Design review of an antibody Fv against phosphatidylserine decarboxylase

The starting design is an antibody Fv that sits against a helical face of phosphatidylserine decarboxylase, mainly through its heavy-chain loops. All structures and outcomes here are computed predictions, not laboratory measurements.

Target, possibly a single domain: MTSDLDLAFKEAFSSISELNEAVAPDIMLKFYAYYKQATFGSTFPFDVKLDVRNAFKINAWMQLKNMSAKQAKKEYIKLAMIVLKAKIK

Starting design: VH: EVQLVQSGAEVKKPGSSVKVSCKASGGDFEVFAISWVRQAPGQGLEWMGGIELLLDSINYAQKFQGRVTITADESTSTAYMELSSLRSEDTAVYYCARETPILLFLGIWGQGTLVTVSS VL: NFMLTQPHSVSESPGKTVTISCTRSSGSIGNNYVYWYQQRPGSAPTTVIYRDNNRASGVPDRFSGSIDSSSNSASLTISGLKTEDEADYYCQSVPRRIPINVFGGGTKLTVL

Computed backbone of the complex, before any changes:
């Protein structure tokens, strides 16, 4: 059964993905990390090609090591609420 | 399915206080924002304030600042609104409503609590 | 802050189309999402439209929302009007910098 948390997380992801406003790169990095931790846990890739952007992404995700999927979803949703409530473009 | 069940109707004297409860059943209370909206007889909807549990923040409409206190108890999944220094013009139906965290609409409303202020 | 102004009442015949306006007093209507609520007599409000033009779950596709920047207003349009649509309708907007919900004064829709 899909929980309210799971539904809110899915809606947050969709809303951020559809957002046509620019979002600061450091904020987008947080979204990436929370999403990866929420969805894949701490299964960090060890054979991914590391350019500068991928290194920042993987490092941000690794900083969330052992954060539960539940907590990562909450953090994603909290950040999305802040960004989306500032709708004025 | 989420439901919001409010405490029963109250009759109050001017100068007293009323505390209305709003119990959420089902769903994840911690992801809710709960708003309080009142409606005087024959009048429109008036937002009083709200509590955003996920963001840990409370906001009040300027008109009610200093008279309204909104709290929540996560262990019982219950929000509370207390309005003090009651006057006859505070006679209204008081609603709690859940604001969805992402779509930002008041999607689920309590049944309403009639508060009558008379001498 | 701002106010949202709605006509006090509107009426129209079954099968016809009605539009309920919601005009913002200051700042652009497009600065914040607009939401629409239906309230039948003796009942709590229910959501019809969220984020300007999205129907809530279970709302018929004859309900639609729109934004008009030139008149600084939002509109709720109900086509194929039915007697069951007779209700009060409220628009709502949330100011960006102040976490305060602003409601319009409400519009009583009569279906004759």
């Amino acid at each position: 059964m899909t929980s309210d948390l799971d539904l809110a997380f899915k809606e947050a992801f969709s809303s951020i993905s559809e957002l046509n406003e620019a979002v600061a790169p450091d904020i987008m990095l947080k979204f990436y990390a929370y999403y990866k931790q929420a969805t894949f846990g701490s299964t960090f890739p060890f054979d991914v090609k590391l350019d500068v952007r991928n290194a920042f992404k993987i490092n941000a995700w690794m900083q969330l090591k052992n954060m539960s999927a539940k907590q990562a979803k909450k953090e994603y949703i909290k950040l999305a609420m802040i960004v989306l409530k500032a709708k004025i473009k | 399915e989420v439901q919001l069940v409010q405490s029963g109707a109250e009759v109050k004297k001017p100068g007293s206080s009323v505390k209305v409860s709003c119990k959420a059943s089902g769903g994840d209370f911690e992801v809710f924002a709960i708003s309080w909206v009142r409606q005087a007889p024959g009048q429109g909807l008036e937002w009083m304030g709200g509590i955003e549990l996920l963001l840990d923040s409370i906001n009040y409409a300027q008109k009610f600042q200093g008279r309204v206190t909104i709290t929540a108890d996560e262990s019982t999944s219950t929000a509370y609104m207390e309005l003090s220094s009651l006057r006859s013009e505070d006679t209204a139906v008081y609603y709690c409503a859940r604001e969805t965290p992402i779509l930002l609409f008041l999607g689920i409303w309590g049944q309403g609590t009639l508060v009558t202020v008379s001498s | 802050n701002f106010m949202l102004t709605q006509p006090h009442s509107v009426s129209e015949s079954p099968g016809k189309t009605v539009t309920i306006s919601c005009t913002r007093s200051s700042g652009s209507i497009g600065n914040n999402y607009v939401y629409w609520y239906q309230q039948r007599p003796g009942s709590a409000p229910t959501t019809v439209i969220y984020r300007d033009n999205n129907r809530a779950s279970g709302v018929p596709d004859r309900f639609s929302g729109s934004i008009d920047s030139s008149s600084n207003s939002a509109s709720l349009t109900i086509s194929g009007l039915k007697t069951e649509d007779e209700a009060d309708y409220y628009c709502q907007s949330v100011p960006r910098r102040i976490p305060i919900n602003v409601f319009g004064g409400g519009t009583k829709l009569t279906v004759l």

H: and L: mark the binder's heavy and light chains, each numbered sequentially; target residues have no prefix. CDR-H1 lies by Asp4, Leu5, Lys70 and Lys74, and CDR-H2 follows the stretch from Lys74 to Lys85. CDR-H3 reaches Asp4, Glu11, Ala12, Met81 and Lys85, while the light chain meets Lys87.

Round 1. L: asparagine 32 to leucine changes a CDR-L1 residue that only grazes Lys87 and Ile88. The variant is predicted to match the working design, which stays unchanged. L:Leu32 hydrogen-bonds to Lys89 through its backbone, but H:Leu54 leaves Lys78, so gains and losses may cancel.

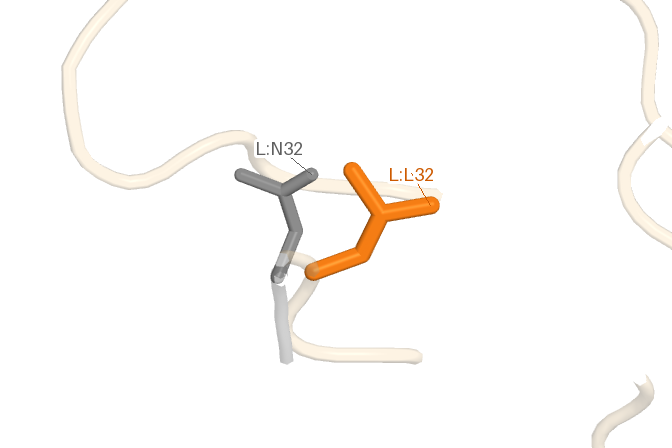
L: asparagine 32 to leucine, with the old binder laid onto the new pose, the old side chain gray and the new orange; target residues, blue in close-ups, are too distant to appear. Each close-up shows one of several predicted models, with close polar atoms joined by dashes; the text goes by what most predictions agree on, which may be fewer bonds.

Round 2. H: glutamate 52 to asparagine replaces the CDR-H2 salt-bridge partner of Lys85. This makes for a looser predicted binder than the working design and is dropped. The variant has no reliable pose; a shorter, neutral side chain probably cannot replace the charge pairing.

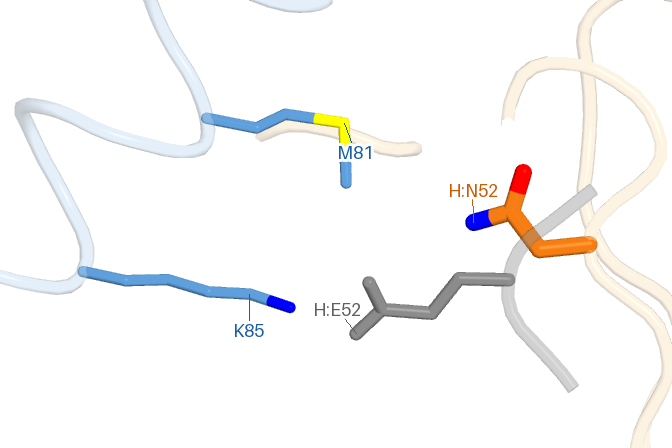
H: glutamate 52 to asparagine, with Met81 and Lys85.

Round 3. H: leucine 55 to proline alters a CDR-H2 residue resting on Lys78 and Met81. Carrying it, the binder is expected to underperform the working design, so leucine stays. No dependable pose emerges. Proline may both shrink the hydrophobic contact and distort the loop.

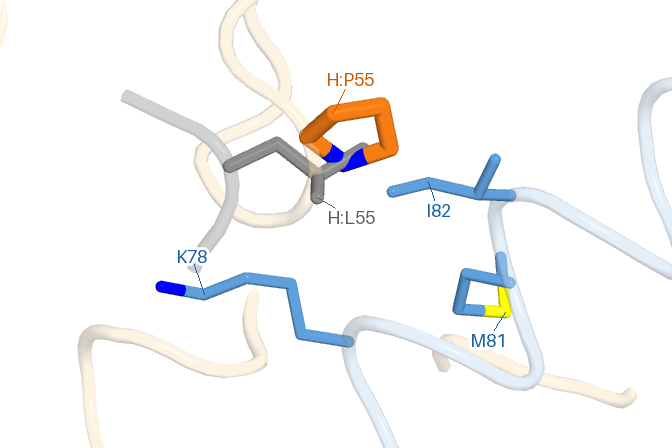
H: leucine 55 to proline, with Lys78, Met81 and Ile82.

Round 4. H: glutamate 30 to aspartate shortens a CDR-H1 acid that pairs with Lys70 and Lys74. Against the working design, it wins on predicted binding by a wide margin and is kept. H:Asp30 holds Lys74, while H:Asp28 takes over Lys70 and releases Leu5. H:Val31 gains Lys74 and H:Leu55 gains Lys85, suggesting that the shorter acid lets its neighbours settle better.

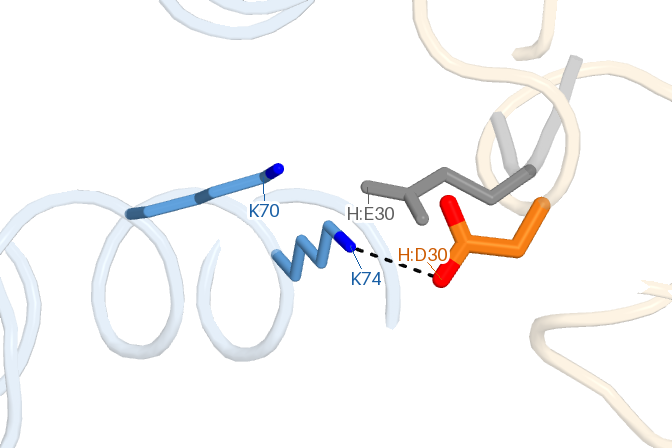
H: glutamate 30 to aspartate, with Lys70 and Lys74.

Round 5. H: proline 101 to phenylalanine enlarges a CDR-H3 residue nestled among Ala8, Ile77 and Met81. The variant is computed to bind far more weakly than the working design and is discarded. Its placement is uncertain; the aromatic ring may not fit, and the loop may need proline's rigidity.

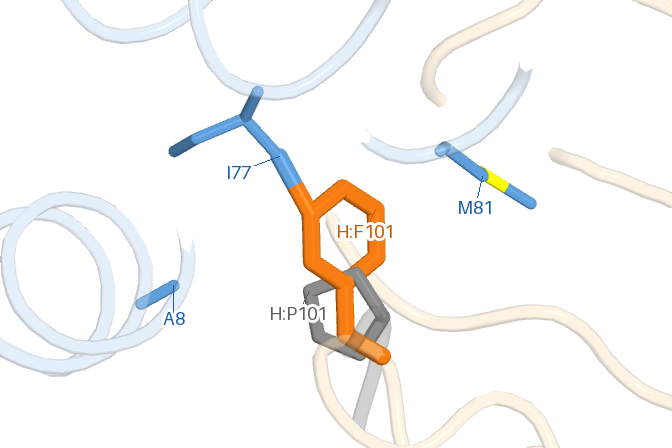
H: proline 101 to phenylalanine, with Ala8, Ile77 and Met81.

Round 6. L: tyrosine 33 to valine removes a CDR-L1 ring that now lies against Lys89. This binder is predicted to fall far short of the working design, so tyrosine remains. L:Val33 makes no lasting contact, probably because it cannot reach the target's tail.

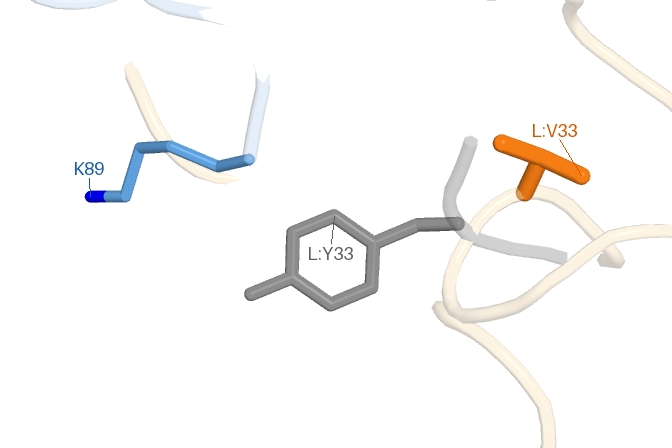
L: tyrosine 33 to valine, with Lys89.

Round 7. L: arginine 96 to isoleucine changes a CDR-L3 residue that leans on Lys85 and hydrogen-bonds to the Lys89 backbone. Modelled binding becomes much looser than the working design's, and arginine stays. L:Ile96 has no consistent contact, plausibly because it is shorter and its side chain cannot donate a hydrogen bond.

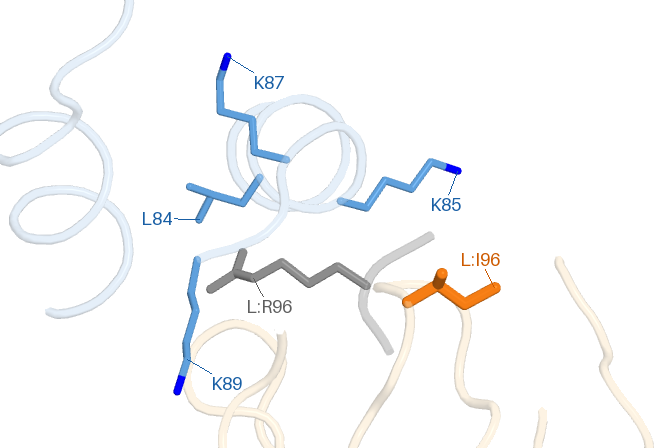
L: arginine 96 to isoleucine, with Leu84, Lys85, Lys87 and Lys89.

Round 8. H: arginine 98 to tyrosine replaces the CDR-H3 residue that forms a salt bridge with Asp4. With it, the binder is expected to trail the working design badly, and it is dropped. H:Tyr98 merely brushes Asp4, and H:Phe32 loses its contact there too. The missing positive charge is the likely cause.

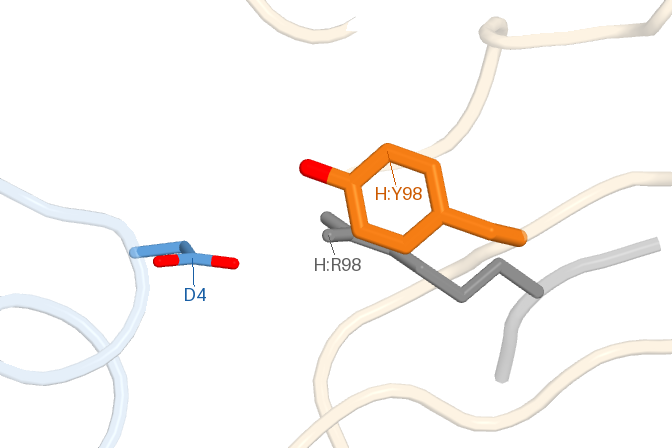
H: arginine 98 to tyrosine, with Asp4.

Round 9. H: isoleucine 102 to phenylalanine alters a CDR-H3 residue touching Glu11, Ala12 and Leu84. Against the working design, it loses heavily on predicted binding and is set aside. The ring keeps those partners and adds Ile77, Ala80 and Met81, so its own contacts do not explain the loss. Crowding is possible, since H:Pro101 loses Ile77 and H:Leu54 loses Met81.

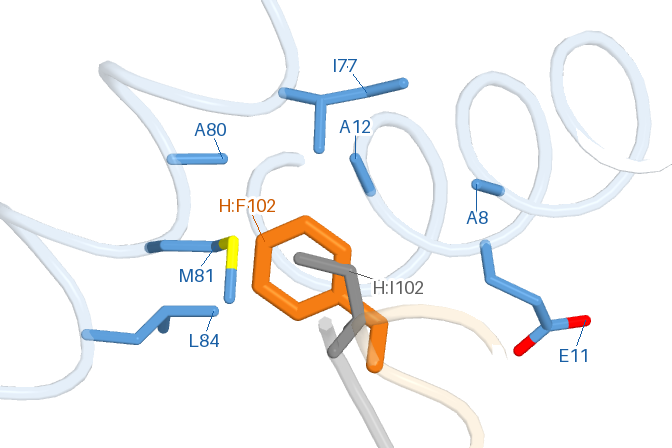
H: isoleucine 102 to phenylalanine, with Glu11, Ala12, Ile77, Ala80, Met81 and Leu84.

Round 10. H: isoleucine 102 to tryptophan revisits the same site by Glu11, Ala12 and Leu84. The variant's computed binding is far weaker than the working design's, so isoleucine stays. No trustworthy pose results. Together, the two aromatic variants suggest a space suited to a smaller, aliphatic side chain.

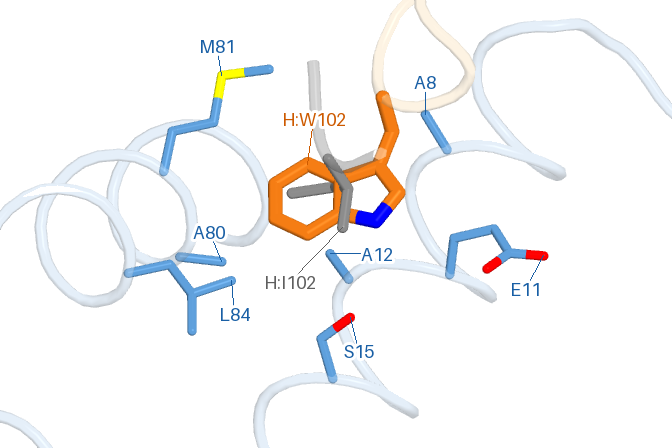
H: isoleucine 102 to tryptophan, with Glu11, Ala12, Ser15, Ala80, Met81 and Leu84.

Round 11. H: leucine 54 to lysine puts a charge where CDR-H2 meets Ile77 and Met81. This binder is predicted to underperform the working design greatly and is dropped. H:Lys54 leaves both partners and only skims Lys78. A cation probably suits neither the hydrophobic patch nor the lysines around it.

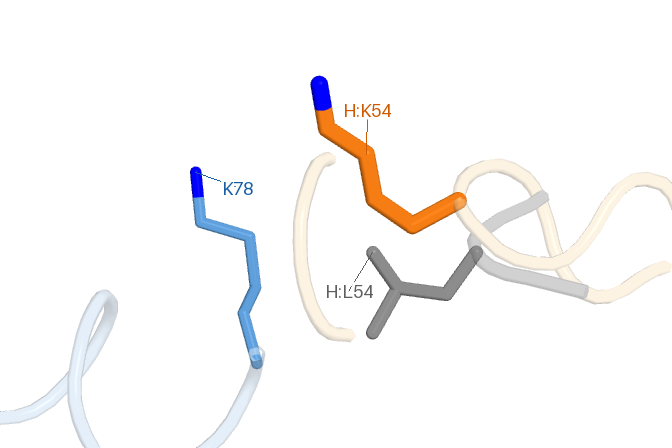
H: leucine 54 to lysine, with Lys78 and the old binder laid onto the new pose.

Round 12. H: aspartate 28 to threonine neutralizes the CDR-H1 residue now paired with Lys70. The mutation gives a tighter predicted binder than the working design and is carried forward. H:Thr28 gives up that salt bridge but hydrogen-bonds to Asp4 through both backbone and side chain, and H:Val31 gains Ile77. A hydroxyl is plausibly a better neighbour for Asp4 than another acid.

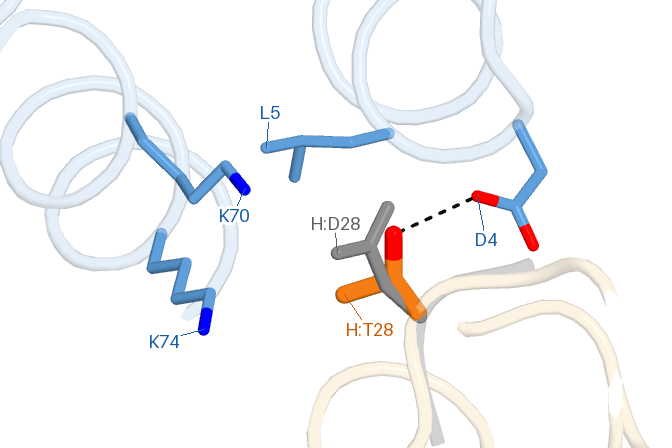
H: aspartate 28 to threonine, with Asp4, Leu5, Lys70 and Lys74.

Round 13. H: glycine 27 to glutamine adds a side chain where CDR-H1 lightly touches Asp4. Carrying it, the binder is expected to do far worse than the working design, so glycine remains. H:Gln27 finds no stable partner, and the hydrogen bonds from H:Thr28 to Asp4 disappear. Glycine may allow the backbone shape those bonds need.

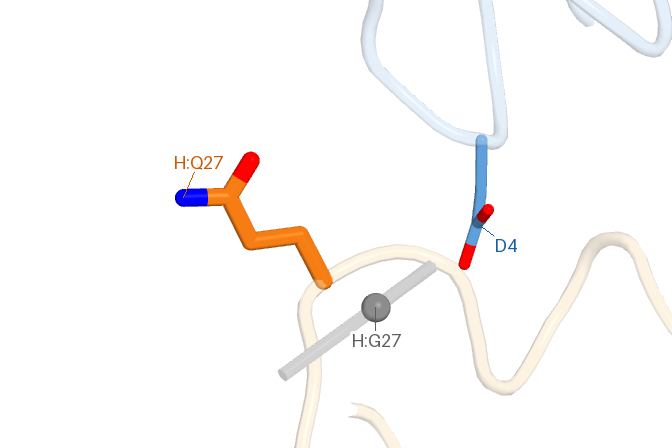
H: glycine 27 to glutamine, with Asp4.

Round 14. L: arginine 96 to glutamine removes the charge from a CDR-L3 residue now resting on Lys89. It ties with the working design on predicted binding and is not adopted. L:Gln96 contacts Ile88 and Lys89 and hydrogen-bonds to the Lys89 backbone. Set beside the isoleucine result, this suggests that reach and polarity matter more here than charge.

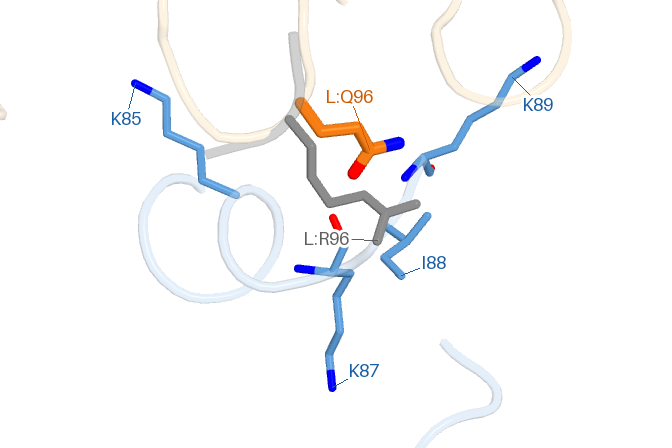
L: arginine 96 to glutamine, with Lys85, Lys87, Ile88 and Lys89.

Round 15. H: leucine 55 to tyrosine places a ring where CDR-H2 now meets Met81 and Ile82. The variant is computed to bind much more weakly than the working design and is discarded. It cannot be placed reliably. Given the proline result, the site seems to prefer leucine's size and shape.

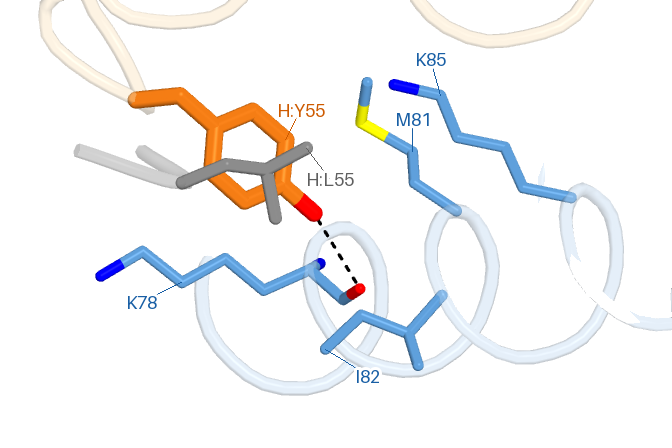
H: leucine 55 to tyrosine, with Lys78, Met81, Ile82 and Lys85.

Round 16. L: glycine 30 to tryptophan enlarges a CDR-L1 residue whose backbone hydrogen-bonds to Lys89. This binder is predicted to match the working design, which keeps glycine. The bond disappears and L:Trp30 only grazes Lys89, suggesting a peripheral position with room to spare.

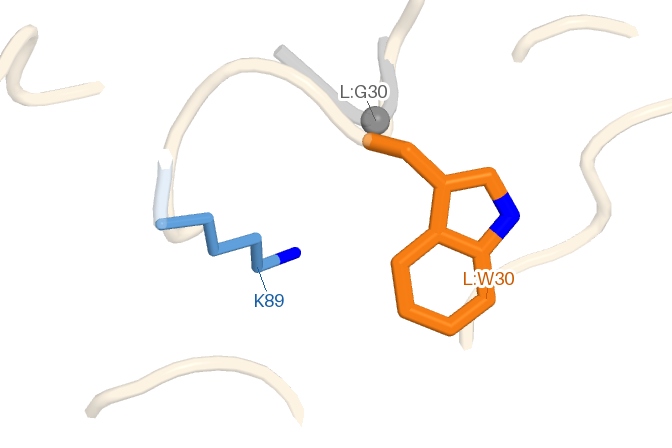
L: glycine 30 to tryptophan, with Lys89.

Round 17. H: alanine 33 to proline changes a CDR-H1 residue with no persistent target contact. Modelled binding becomes tighter than the working design's, and the mutation is kept. H:Pro33 just reaches Met81, and H:Ile102 gains Ala80. These small changes hardly explain the gain; proline may also steady the loop.

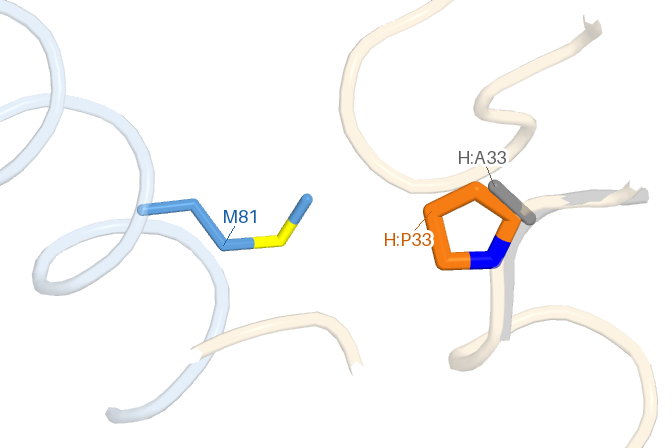
H: alanine 33 to proline, with Met81.

The best design of the series combines H:Thr28, H:Asp30 and H:Pro33 with the starting light chain. It is predicted to bind far better than the starting design, and its interface is modelled with confidence.

Final design: VH: EVQLVQSGAEVKKPGSSVKVSCKASGGTFDVFPISWVRQAPGQGLEWMGGIELLLDSINYAQKFQGRVTITADESTSTAYMELSSLRSEDTAVYYCARETPILLFLGIWGQGTLVTVSS VL: NFMLTQPHSVSESPGKTVTISCTRSSGSIGNNYVYWYQQRPGSAPTTVIYRDNNRASGVPDRFSGSIDSSSNSASLTISGLKTEDEADYYCQSVPRRIPINVFGGGTKLTVL

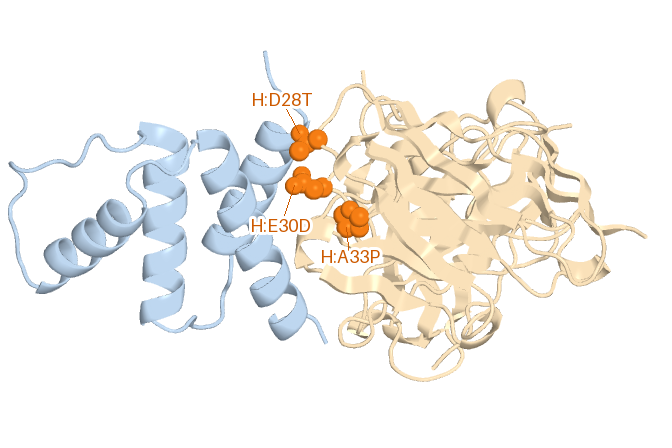
The whole final complex, with the target pale blue, the binder pale orange and side chains that differ from the start as orange spheres.

The predictions favor a closely fitted hydrophobic centre. H:Leu54, H:Leu55 and H:Pro101 cover Ile77, Met81 and Ile82, while H:Ile102 spans Glu11, Ala12, Ala80 and Leu84. Around this centre they favor complementary charges: a short acid at H:30 for Lys74, glutamate at H:52 for Lys85 and arginine at H:98 for Asp4. CDR-H1 does best with threonine at H:28 hydrogen-bonding to Asp4, glycine before it and proline at H:33. At the target's tail, the preference is for tyrosine at L:33 and a long polar side chain at L:96, whereas L:30 and L:32 tolerate the mutations tried.

The predictions argue against aromatic rings at H:55, H:101 and H:102, even where a ring adds contacts. They also disfavor lysine at H:54, proline at H:55, short hydrophobic side chains at L:33 and L:96, and giving up the salt bridges to Asp4 and Lys85.